The target, a bacterial plasmid stabilization protein: MTYAVQILPVAARAIRKLSPEAKRRVQAMIELLEDDPRPPAAKKLTARPEWRVRSGDYRLLYRIEDAVLTVTIVDAGHRREIYR

The starting antibody Fv: VH: EVQLVESGGGLVQPGGSLRLSCAASGFNFSTKAMNWVRQAPGKGLEWVGEILNKAMDYTTHYAESVKGRFTISRDDSKNSLYLQMNSLKTEDTAVYYCARGFVGLSTRSRPGTYMDPWGQGTTVTVSS VL: DIVMTQTPLSLSVTPGQPASISCKSSQSLLNSDGGAYLNWVLQKPGQSPQRLIYEVSNRASGVPDRFSGSGSGTDFTLKISRVEAEDVGVYYCMQMLDDPTFGQGTKLEIK

Predicted structure:
């Protein structure tokens, strides 16, 4: 089952500012989520609707809408900075 | 069937230009990172560069040996990858492969990074 | 660039015997999440390269279990427990921690 990925404007701006190395990591995470929006490494965040997945020093925050097979990327960046 | 087919190779003089194409089929080309890799006659593999997808602003990255002379682009509506080669040198003589990158699952449930599949290659000869 | 060094560069093996290829990187391929971005690629005679092993030890689909990868940090090994005629070709290690780089290749032949 393949999910469509949408990227919110705020997340797109964050991605645009990333280094080329960081963009490689983000792209790999997005490809993973297209195939499986809930991989074992993903976590549902406490008291928020978002999920999180990581690769290297980077992470994505995202939402899942199973009814329309859609993942929405809410934020992307260095794993220590997104929660602030 | 997943396929990558390169074309556009040929004989060109030093200082000349050539544009290679890679036609993709059998997968969602627009979401994947793509690579060019070359192999000089009787030599090993050398990465040339990459281009990421639209969500990553089509960010490109190049090997130092080609930086400033080669440009990678893509047209997602045509499922096509391109390599524009300018200021060609004799050491650019090689078979050029396109390869799909950043595909697959790791046993640790994180993205694996590798190149698969590879095209059949197209030959560029830079000679007087 | 991360330099990848393979040994040996050429290997001649009697069918049914084991083979081992070493790959050393100029810096650690371990990323911060514990993964290592070391791949093995096989180029059979007259063919394009093909994926063999990814992330050190994971066999690609269709790769026989006589192929195994191991290693960590900067030292990696590809082993073939019993070499068969279809295994001839050139084996490359490749890192994808940064801009991809390849080892020089190891040509495997049947003697």
């Amino acid at each position: 089952m393949t999910y469509a990925v949408q990227i919110l404007p705020v997340a797109a701006r964050a991605i645009r500012k990333l280094s080329p190395e960081a963009k490689r990591r983000v792209q790999a995470m997005i490809e993973l989520l297209e195939d499986d929006p809930r991989p074992p490494a993903a976590k549902k965040l406490t008291a928020r609707p978002e999920w999180r997945v990581r690769s290297g020093d980077y992470r994505l925050l995202y939402r899942i809408e199973d009814a329309v097979l859609t993942v929405t990327i809410v934020d992307a960046g260095h794993r220590r900075e997104i929660y602030r | 069937e997943v396929q990558l087919v390169e074309s556009g190779g040929g004989l060109v003089q030093p200082g000349g230009s050539l544009r290679l194409s890679c036609a993709a089929s059998g997968f969602n080309f627009s979401t994947k990172a793509m690579n060019w890799v070359r192999q000089a006659p009787g030599k090993g593999l050398e990465w040339v560069g990459e281009i990421l997808n639209k969500a990553m602003d089509y960010t490109t990255h190049y090997a130092e040996s080609v930086k400033g002379r080669f440009t990678i682009s893509r047209d997602d509506s045509k499922n096509s990858l391109y390599l524009q080669m300018n200021s060609l040198k004799t050491e650019d003589t090689a078979v050029y492969y396109c390869a799909r990158g950043f595909v697959g699952l790791s046993t640790r449930s994180r993205p694996g990074t590798y190149m698969d599949p590879w095209g059949q290659g197209t030959t560029v000869t830079v000679s007087s | 660039d991360i330099v990848m060094t393979q040994t040996p560069l050429s290997l001649s093996v009697t069918p049914g015997q084991p083979a081992s290829i070493s790959c050393k990187s100029s810096q650690s391929l371990l990323n911060s999440d514990g993964g290592a971005y070391l791949n093995w690629v096989l180029q059979k005679p007259g063919q394009s390269p093909q994926r063999l092993i990814y992330e050190v030890s994971n066999r690609a689909s269709g790769v026989p279990d006589r192929f195994s990868g191991s290693g960590s940090g900067t030292d990696f090994t590809l082993k073939i427990s019993r070499v068969e005629a279809e295994d001839v070709g050139v084996y490359y290690c490749m890192q994808m921690l940064d801009d991809p780089t390849f080892g020089q290749g190891t040509k495997l032949e049947i003697k």

The site centres on a target helix running from Pro20 to Glu34, where charged Lys23, Arg24, Arg25 and Glu31 alternate with nonpolar Val26, Ala28 and Leu32. Loops at Pro40 and Gly56 and a strand bearing Val5 and Ile7 lie nearby. Binder residues are marked VH or VL, and unmarked residues are the target's. Numbering is sequential along each chain. All structures and binding outcomes here are computed predictions, and none comes from an experiment.

Together, VH p.Thr31Lys and VH p.Asp57Glu are expected to lower affinity sharply. In the template, meaning the best design so far, VH Thr31 in CDR-H1 makes a backbone hydrogen bond to Gln27, and VH Asp57 in CDR-H2 grazes Arg16 and Lys23. Both replacements lengthen the side chain, but the mutant cannot be placed reliably on the target, and neither can be blamed alone.

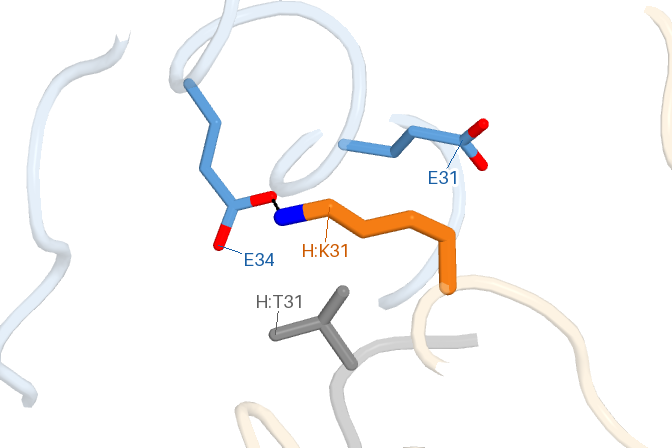
VH p.Thr31Lys near target Glu31 and Glu34, with the old side chain gray, the new one orange and target residues blue. Throughout, dashed lines are the polar contacts of just the one model drawn; only those that persist from model to model count as bonds in the text.

Introduced into the template, VH p.Leu52Gln and VH p.Pro111Ala produce a large predicted loss in binding. VH Leu52 lies against Lys23, Arg24 and Gln27, while VH Pro111 in CDR-H3 covers Ala28 and Leu32. No dependable complex emerges, perhaps because a polar amide and a smaller side chain both reduce nonpolar cover of the helix.

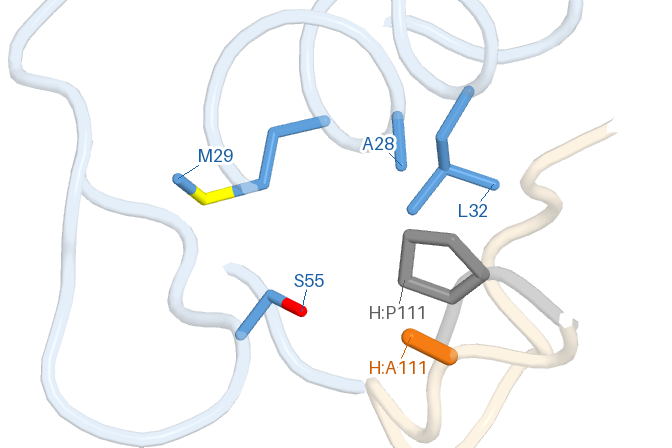
VH p.Pro111Ala laid onto the template's pose, with target Ala28, Met29, Leu32 and Ser55.

With VH p.Ala55Leu and VH p.Leu105Ile, modelled binding would probably be improved. VH Ala55 only brushes Ile7 and Ile15, whereas the longer leucine reaches from CDR-H2 to settle on the hydrophobic strand residues Val5 and Ile7. In CDR-H3, VH Ile105 firms up a light contact with Leu32. This mutant becomes the template.

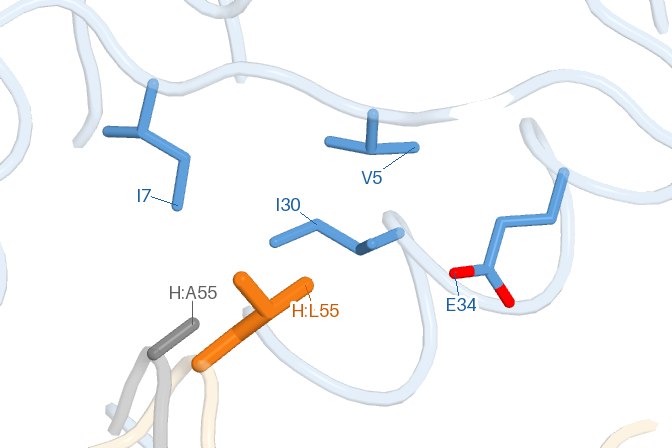
VH p.Ala55Leu with target Val5, Ile7, Ile30 and Glu34.

As I read the prediction, VL p.Tyr37Arg is a major loss for binding. The CDR-L1 tyrosine rests on Arg25, but the new arginine finds no stable partner, plausibly because the two positive charges repel. VL Asn31 also loses its packing on Gly56, and VL Leu97 its backbone hydrogen bond to Arg25.

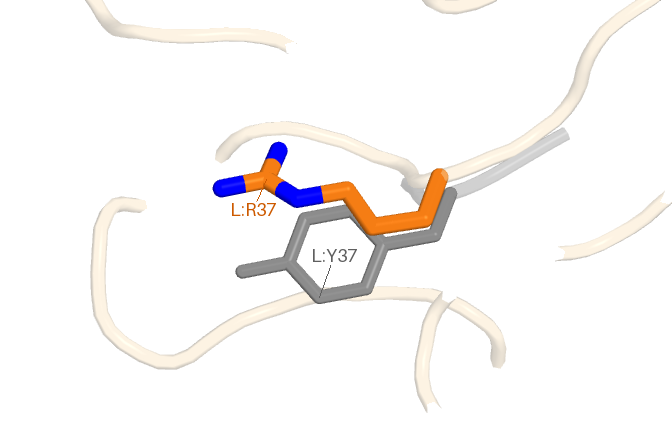
VL p.Tyr37Arg, with the old binder laid onto the new pose and no target residue close enough to draw.

VH p.Met56Trp is expected to reduce affinity greatly. The flexible CDR-H2 methionine fits among Ile15, Lys23, Val26 and Gln27. A rigid indole is probably too bulky for that pocket, and the mutant has no convincing bound arrangement.

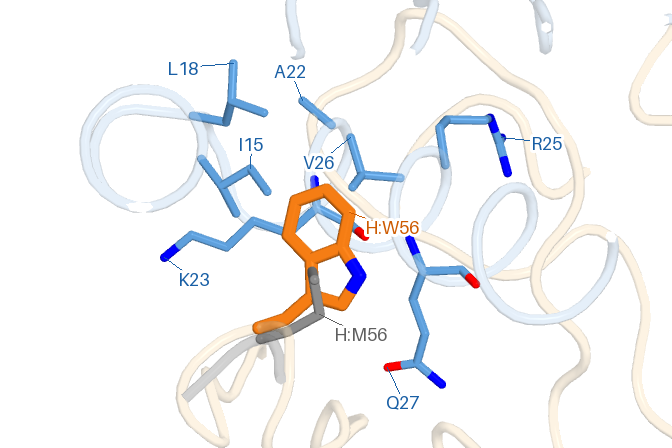
VH p.Met56Trp laid onto the template's pose, with target residues including Ile15, Lys23, Val26 and Gln27.

Placed in the template, VH p.Met56Ile produces no net change in predicted binding. Isoleucine keeps the methionine's partners and adds Ile30. However, VH Leu52 leaves Arg24, and VH Thr59 loses both its packing on Pro20 and its hydrogen bond to Lys23. These shifts may cancel, and the template keeps methionine.

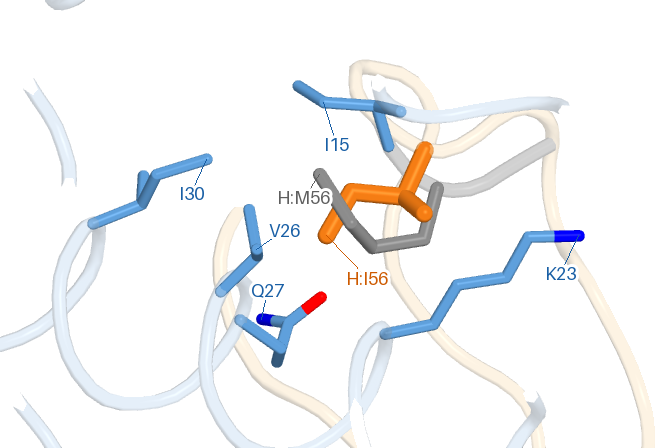
VH p.Met56Ile with target Ile15, Lys23, Val26, Gln27 and Ile30.

If VH p.Ile105Leu is made, computed binding is improved. Both isomers sit against Leu32, so the contacts do not explain the preference. The mutant becomes the template, and since it differs from the start only by VH Leu55, that residue earns the credit for the earlier gain.

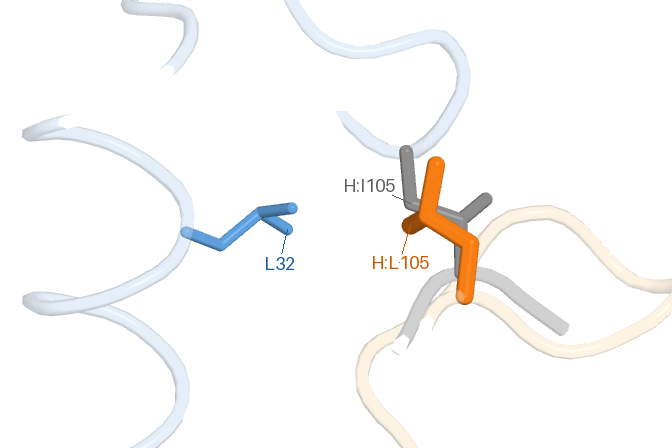
VH p.Ile105Leu beside target Leu32.

To my eye, VH p.Met56Asp with VH p.Ser109Pro is a severe predicted loss for binding. In the template, VH Met56 fills its pocket and VH Ser109 in CDR-H3 leans on Pro40, but the mutant's placement is uncertain. Burying a carboxylate beside Ile15 and Val26 is likely costly, and proline may also distort the loop.

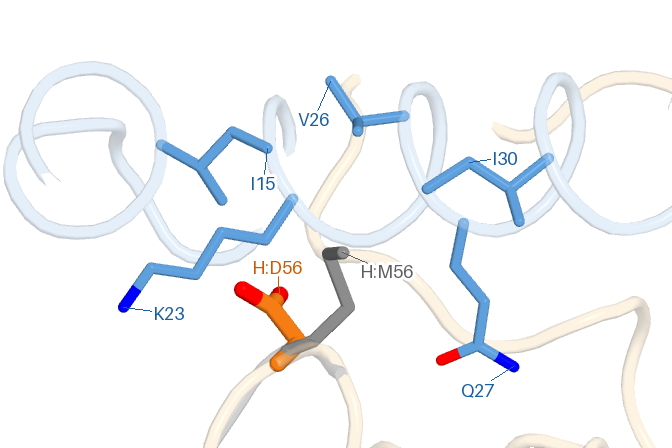
VH p.Met56Asp laid onto the template's pose, with target Ile15, Lys23, Val26, Gln27 and Ile30.

The pair VH p.Leu55Met and VL p.Pro100Gln is expected to lower affinity substantially. The Fv docks differently: VH residue 55 leaves Val5 and Ile7 for Ile15, Lys23, Val26 and Gln27, the pocket that holds VH Met56 in the template. In CDR-L3, VL Gln100 loses the proline's faint touch on Arg24. Either replacement could drive the shift.

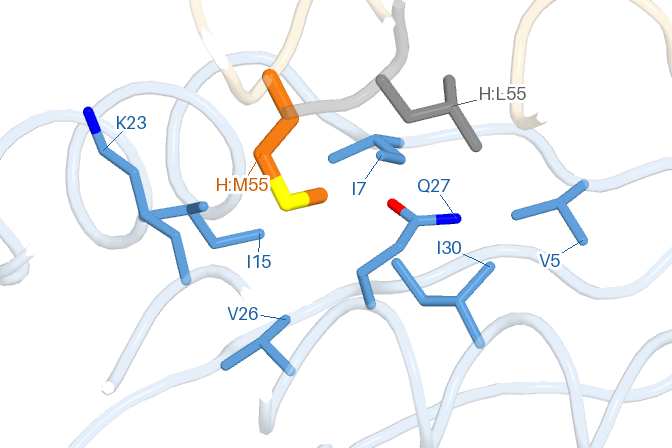
VH p.Leu55Met with target residues including Val5, Ile7, Ile15 and Val26.

Added to the template, VH p.Ser109Pro and VL p.Leu97Tyr produce a steep drop in modelled binding. The original residues supply packing on Pro40 and a backbone hydrogen bond to Arg25, respectively, and the mutant yields no trustworthy complex. Proline again accompanies a large loss, although the bulkier tyrosine in CDR-L3 could also be responsible.

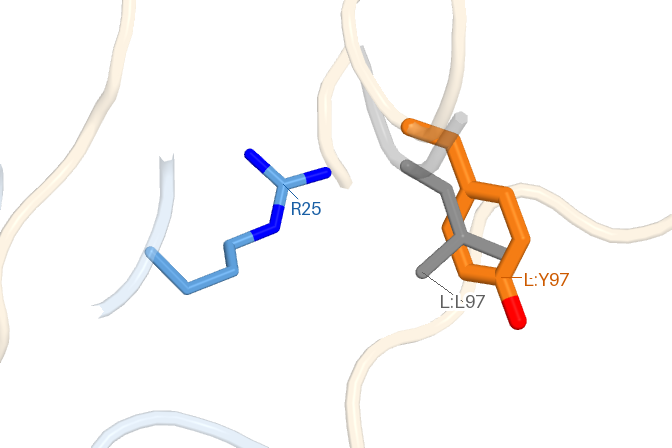
VL p.Leu97Tyr beside target Arg25.

With VL p.Ser32Phe, predicted binding would be badly compromised. The small CDR-L1 serine hydrogen-bonds to target Asp57. Phenylalanine has no hydroxyl to offer and probably crowds this polar loop, which may be why no reliable docking results.

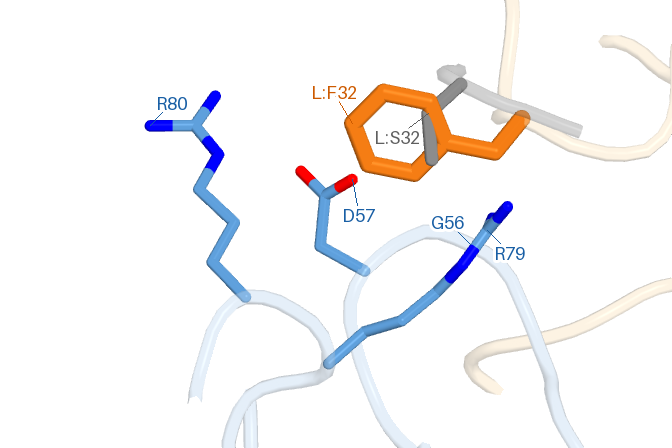
VL p.Ser32Phe laid onto the template's pose, with target Gly56, Asp57, Arg79 and Arg80.

The way I see it, VH p.Met56Ser with VL p.Asp33Gln is a heavy loss for computed binding. Serine would leave the methionine's pocket largely empty, while glutamine may disturb the hydrogen bond from VL Asp33 to the backbone of target Gly56. The mutant has no well-defined position, and the two effects cannot be separated.

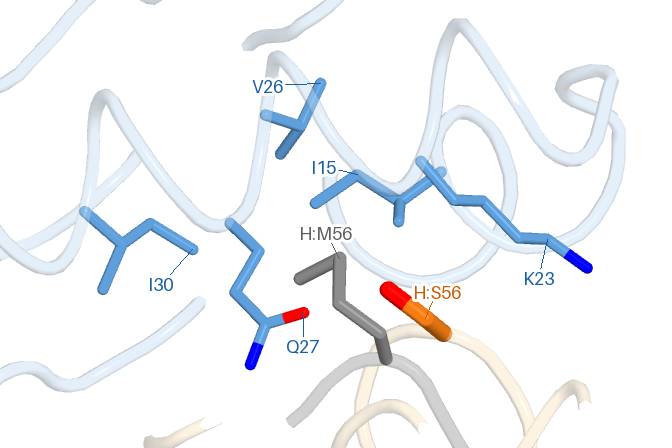
VH p.Met56Ser with target Ile15, Lys23, Val26, Gln27 and Ile30.

VH p.Arg110Tyr and VH p.Thr113Ile, both in CDR-H3, are expected to leave affinity about intact. The tyrosine, like the arginine, only skims Ala41, and also grazes Arg54. Isoleucine packs against Arg24 and Ala28, where threonine hardly reaches Ala28. VH His61 gains a hydrogen bond to Glu21, but VL Asp98 and VL Asp99 now approach that same acid, and repulsion may offset the gains. The template stands.

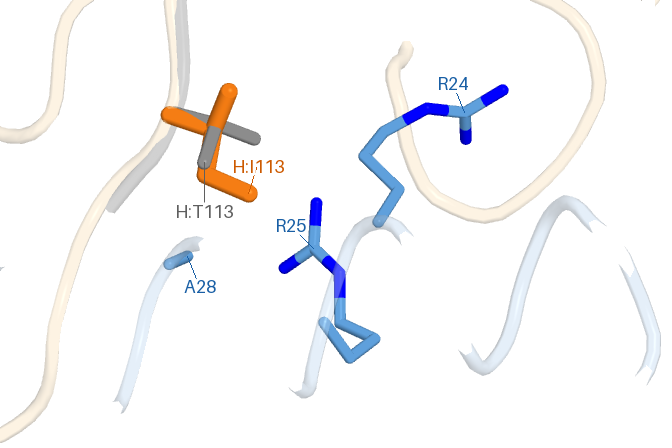
VH p.Thr113Ile with target Arg24, Arg25 and Ala28.

Introduced together, VH p.Ser109Gly and VL p.Asp98Gly produce a gain in predicted binding. VH Gly109 trades packing on Pro40 for a hydrogen bond between its backbone and that of Ala41, perhaps through glycine's greater freedom. VL Gly98 gives up a backbone hydrogen bond to Arg24 and only brushes it and Glu21, but removes a negative charge near that glutamate. Elsewhere, VL Asp33 gains a salt bridge to Arg79, while VL Asp99 comes close to the like charge of Glu21. Both replacements enter the template, with their shares of the gain unresolved.

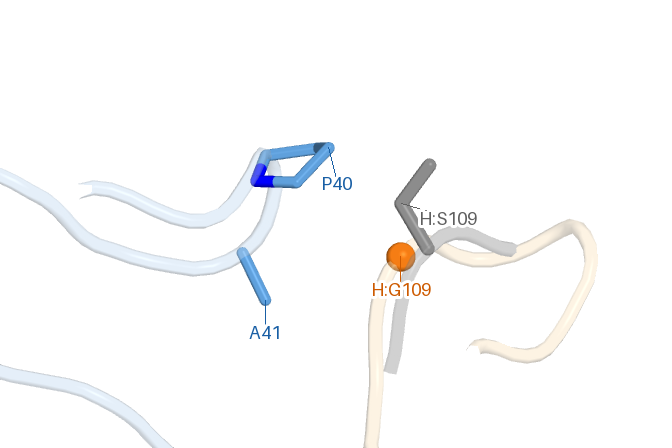
VH p.Ser109Gly with target Pro40 and Ala41.

If VH p.Lys32Gly and VH p.Leu55Val are made, modelled binding is compromised. Glycine removes the CDR-H1 salt bridge to Glu31, and the shorter valine holds Ile7 but misses Val5. The bridge from VL Asp33 to Arg79 also goes. New packing of VH Arg110 on Ala41 and the separation of VL Asp99 from Glu21 apparently do not compensate.

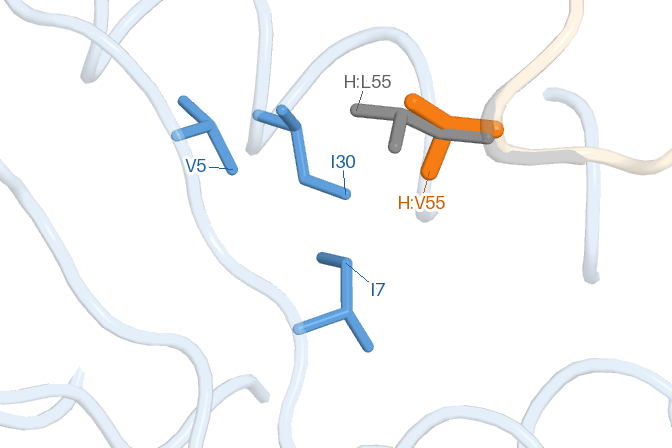
VH p.Leu55Val with target Val5, Ile7 and Ile30.

I read VH p.Leu105Val with VL p.Tyr37Asn as a non-event for predicted binding. Valine scarcely reaches Leu32, whereas leucine covers Leu32 and Pro40, and asparagine gives up the tyrosine's contact with Arg25. The links from VH Asp57 to Arg16, VL Asp33 to Arg79 and VL Met96 to Arg25 also disappear. The contacts do not explain this tolerance, but it suggests that arginine at VL 37 does harm beyond removing the ring. Neither replacement is kept.

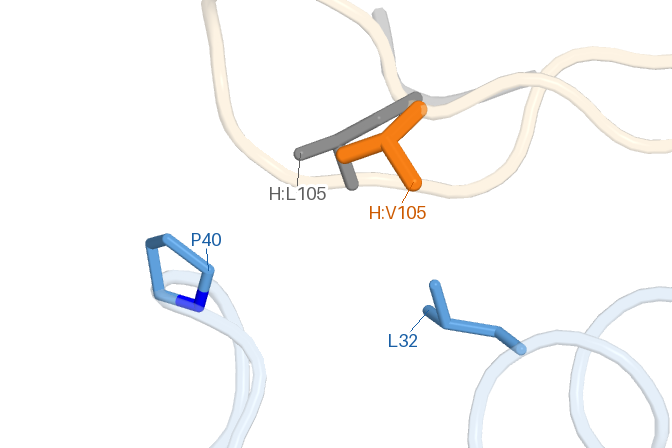
VH p.Leu105Val with target Leu32 and Pro40.

VL p.Pro100Tyr is expected to leave affinity essentially unchanged. Tyrosine lies against Arg24 and hydrogen-bonds to it, where proline makes only glancing contact. VH His61 also bonds to Arg24 and VL Asp99 moves clear of Glu21, but VL Asp33 loses its bridge to Arg79. The exchange appears even, and the template keeps proline.

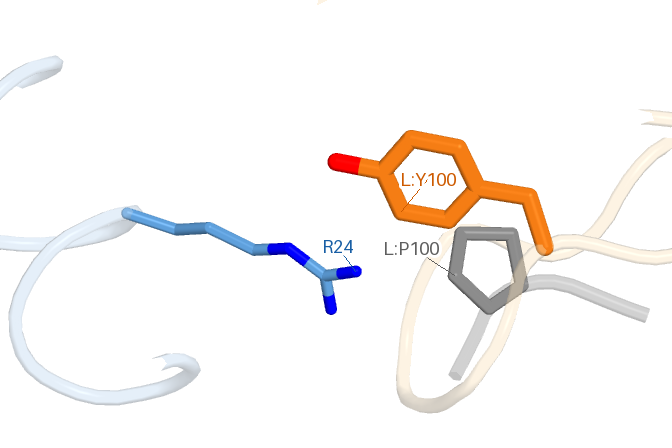
VL p.Pro100Tyr beside target Arg24.

The best design overall carries VH p.Ala55Leu, VH p.Ser109Gly and VL p.Asp98Gly. Its interface is modelled with confidence, and it is predicted to bind far better than the start.

Its sequence: VH: EVQLVESGGGLVQPGGSLRLSCAASGFNFSTKAMNWVRQAPGKGLEWVGEILNKLMDYTTHYAESVKGRFTISRDDSKNSLYLQMNSLKTEDTAVYYCARGFVGLSTRGRPGTYMDPWGQGTTVTVSS VL: DIVMTQTPLSLSVTPGQPASISCKSSQSLLNSDGGAYLNWVLQKPGQSPQRLIYEVSNRASGVPDRFSGSGSGTDFTLKISRVEAEDVGVYYCMQMLGDPTFGQGTKLEIK

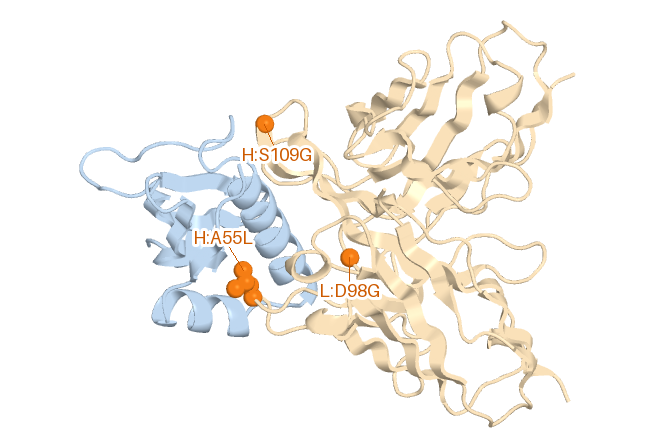
The whole final complex, with the target pale blue, the binder pale orange and side chains that differ from the start as orange spheres.

The predictions favor a hydrophobic CDR-H2 tip, with leucine at VH 55 reaching Val5 and Ile7, and methionine or isoleucine at VH 56 between Ile15 and Val26. Along the helix, the best design retains VH Leu52, VH Pro111 and salt bridges from VH Lys32 to Glu31 and VH Glu50 to Arg24, though none is tested alone. Leucine is preferred to isoleucine at VH 105, and glycines at VH 109 and VL 98 are favored as a pair. Small, polar VL Ser32 and acidic VL Asp33 hold the target's Gly56 loop.

The clearest things to avoid are large aromatics at VH 56 or VL 32 and arginine at VL 37. Polar residues at VH 56 and proline at VH 109 are also suspect, although they appear only in double mutants. Extra contacts with Arg24 bring no net predicted benefit.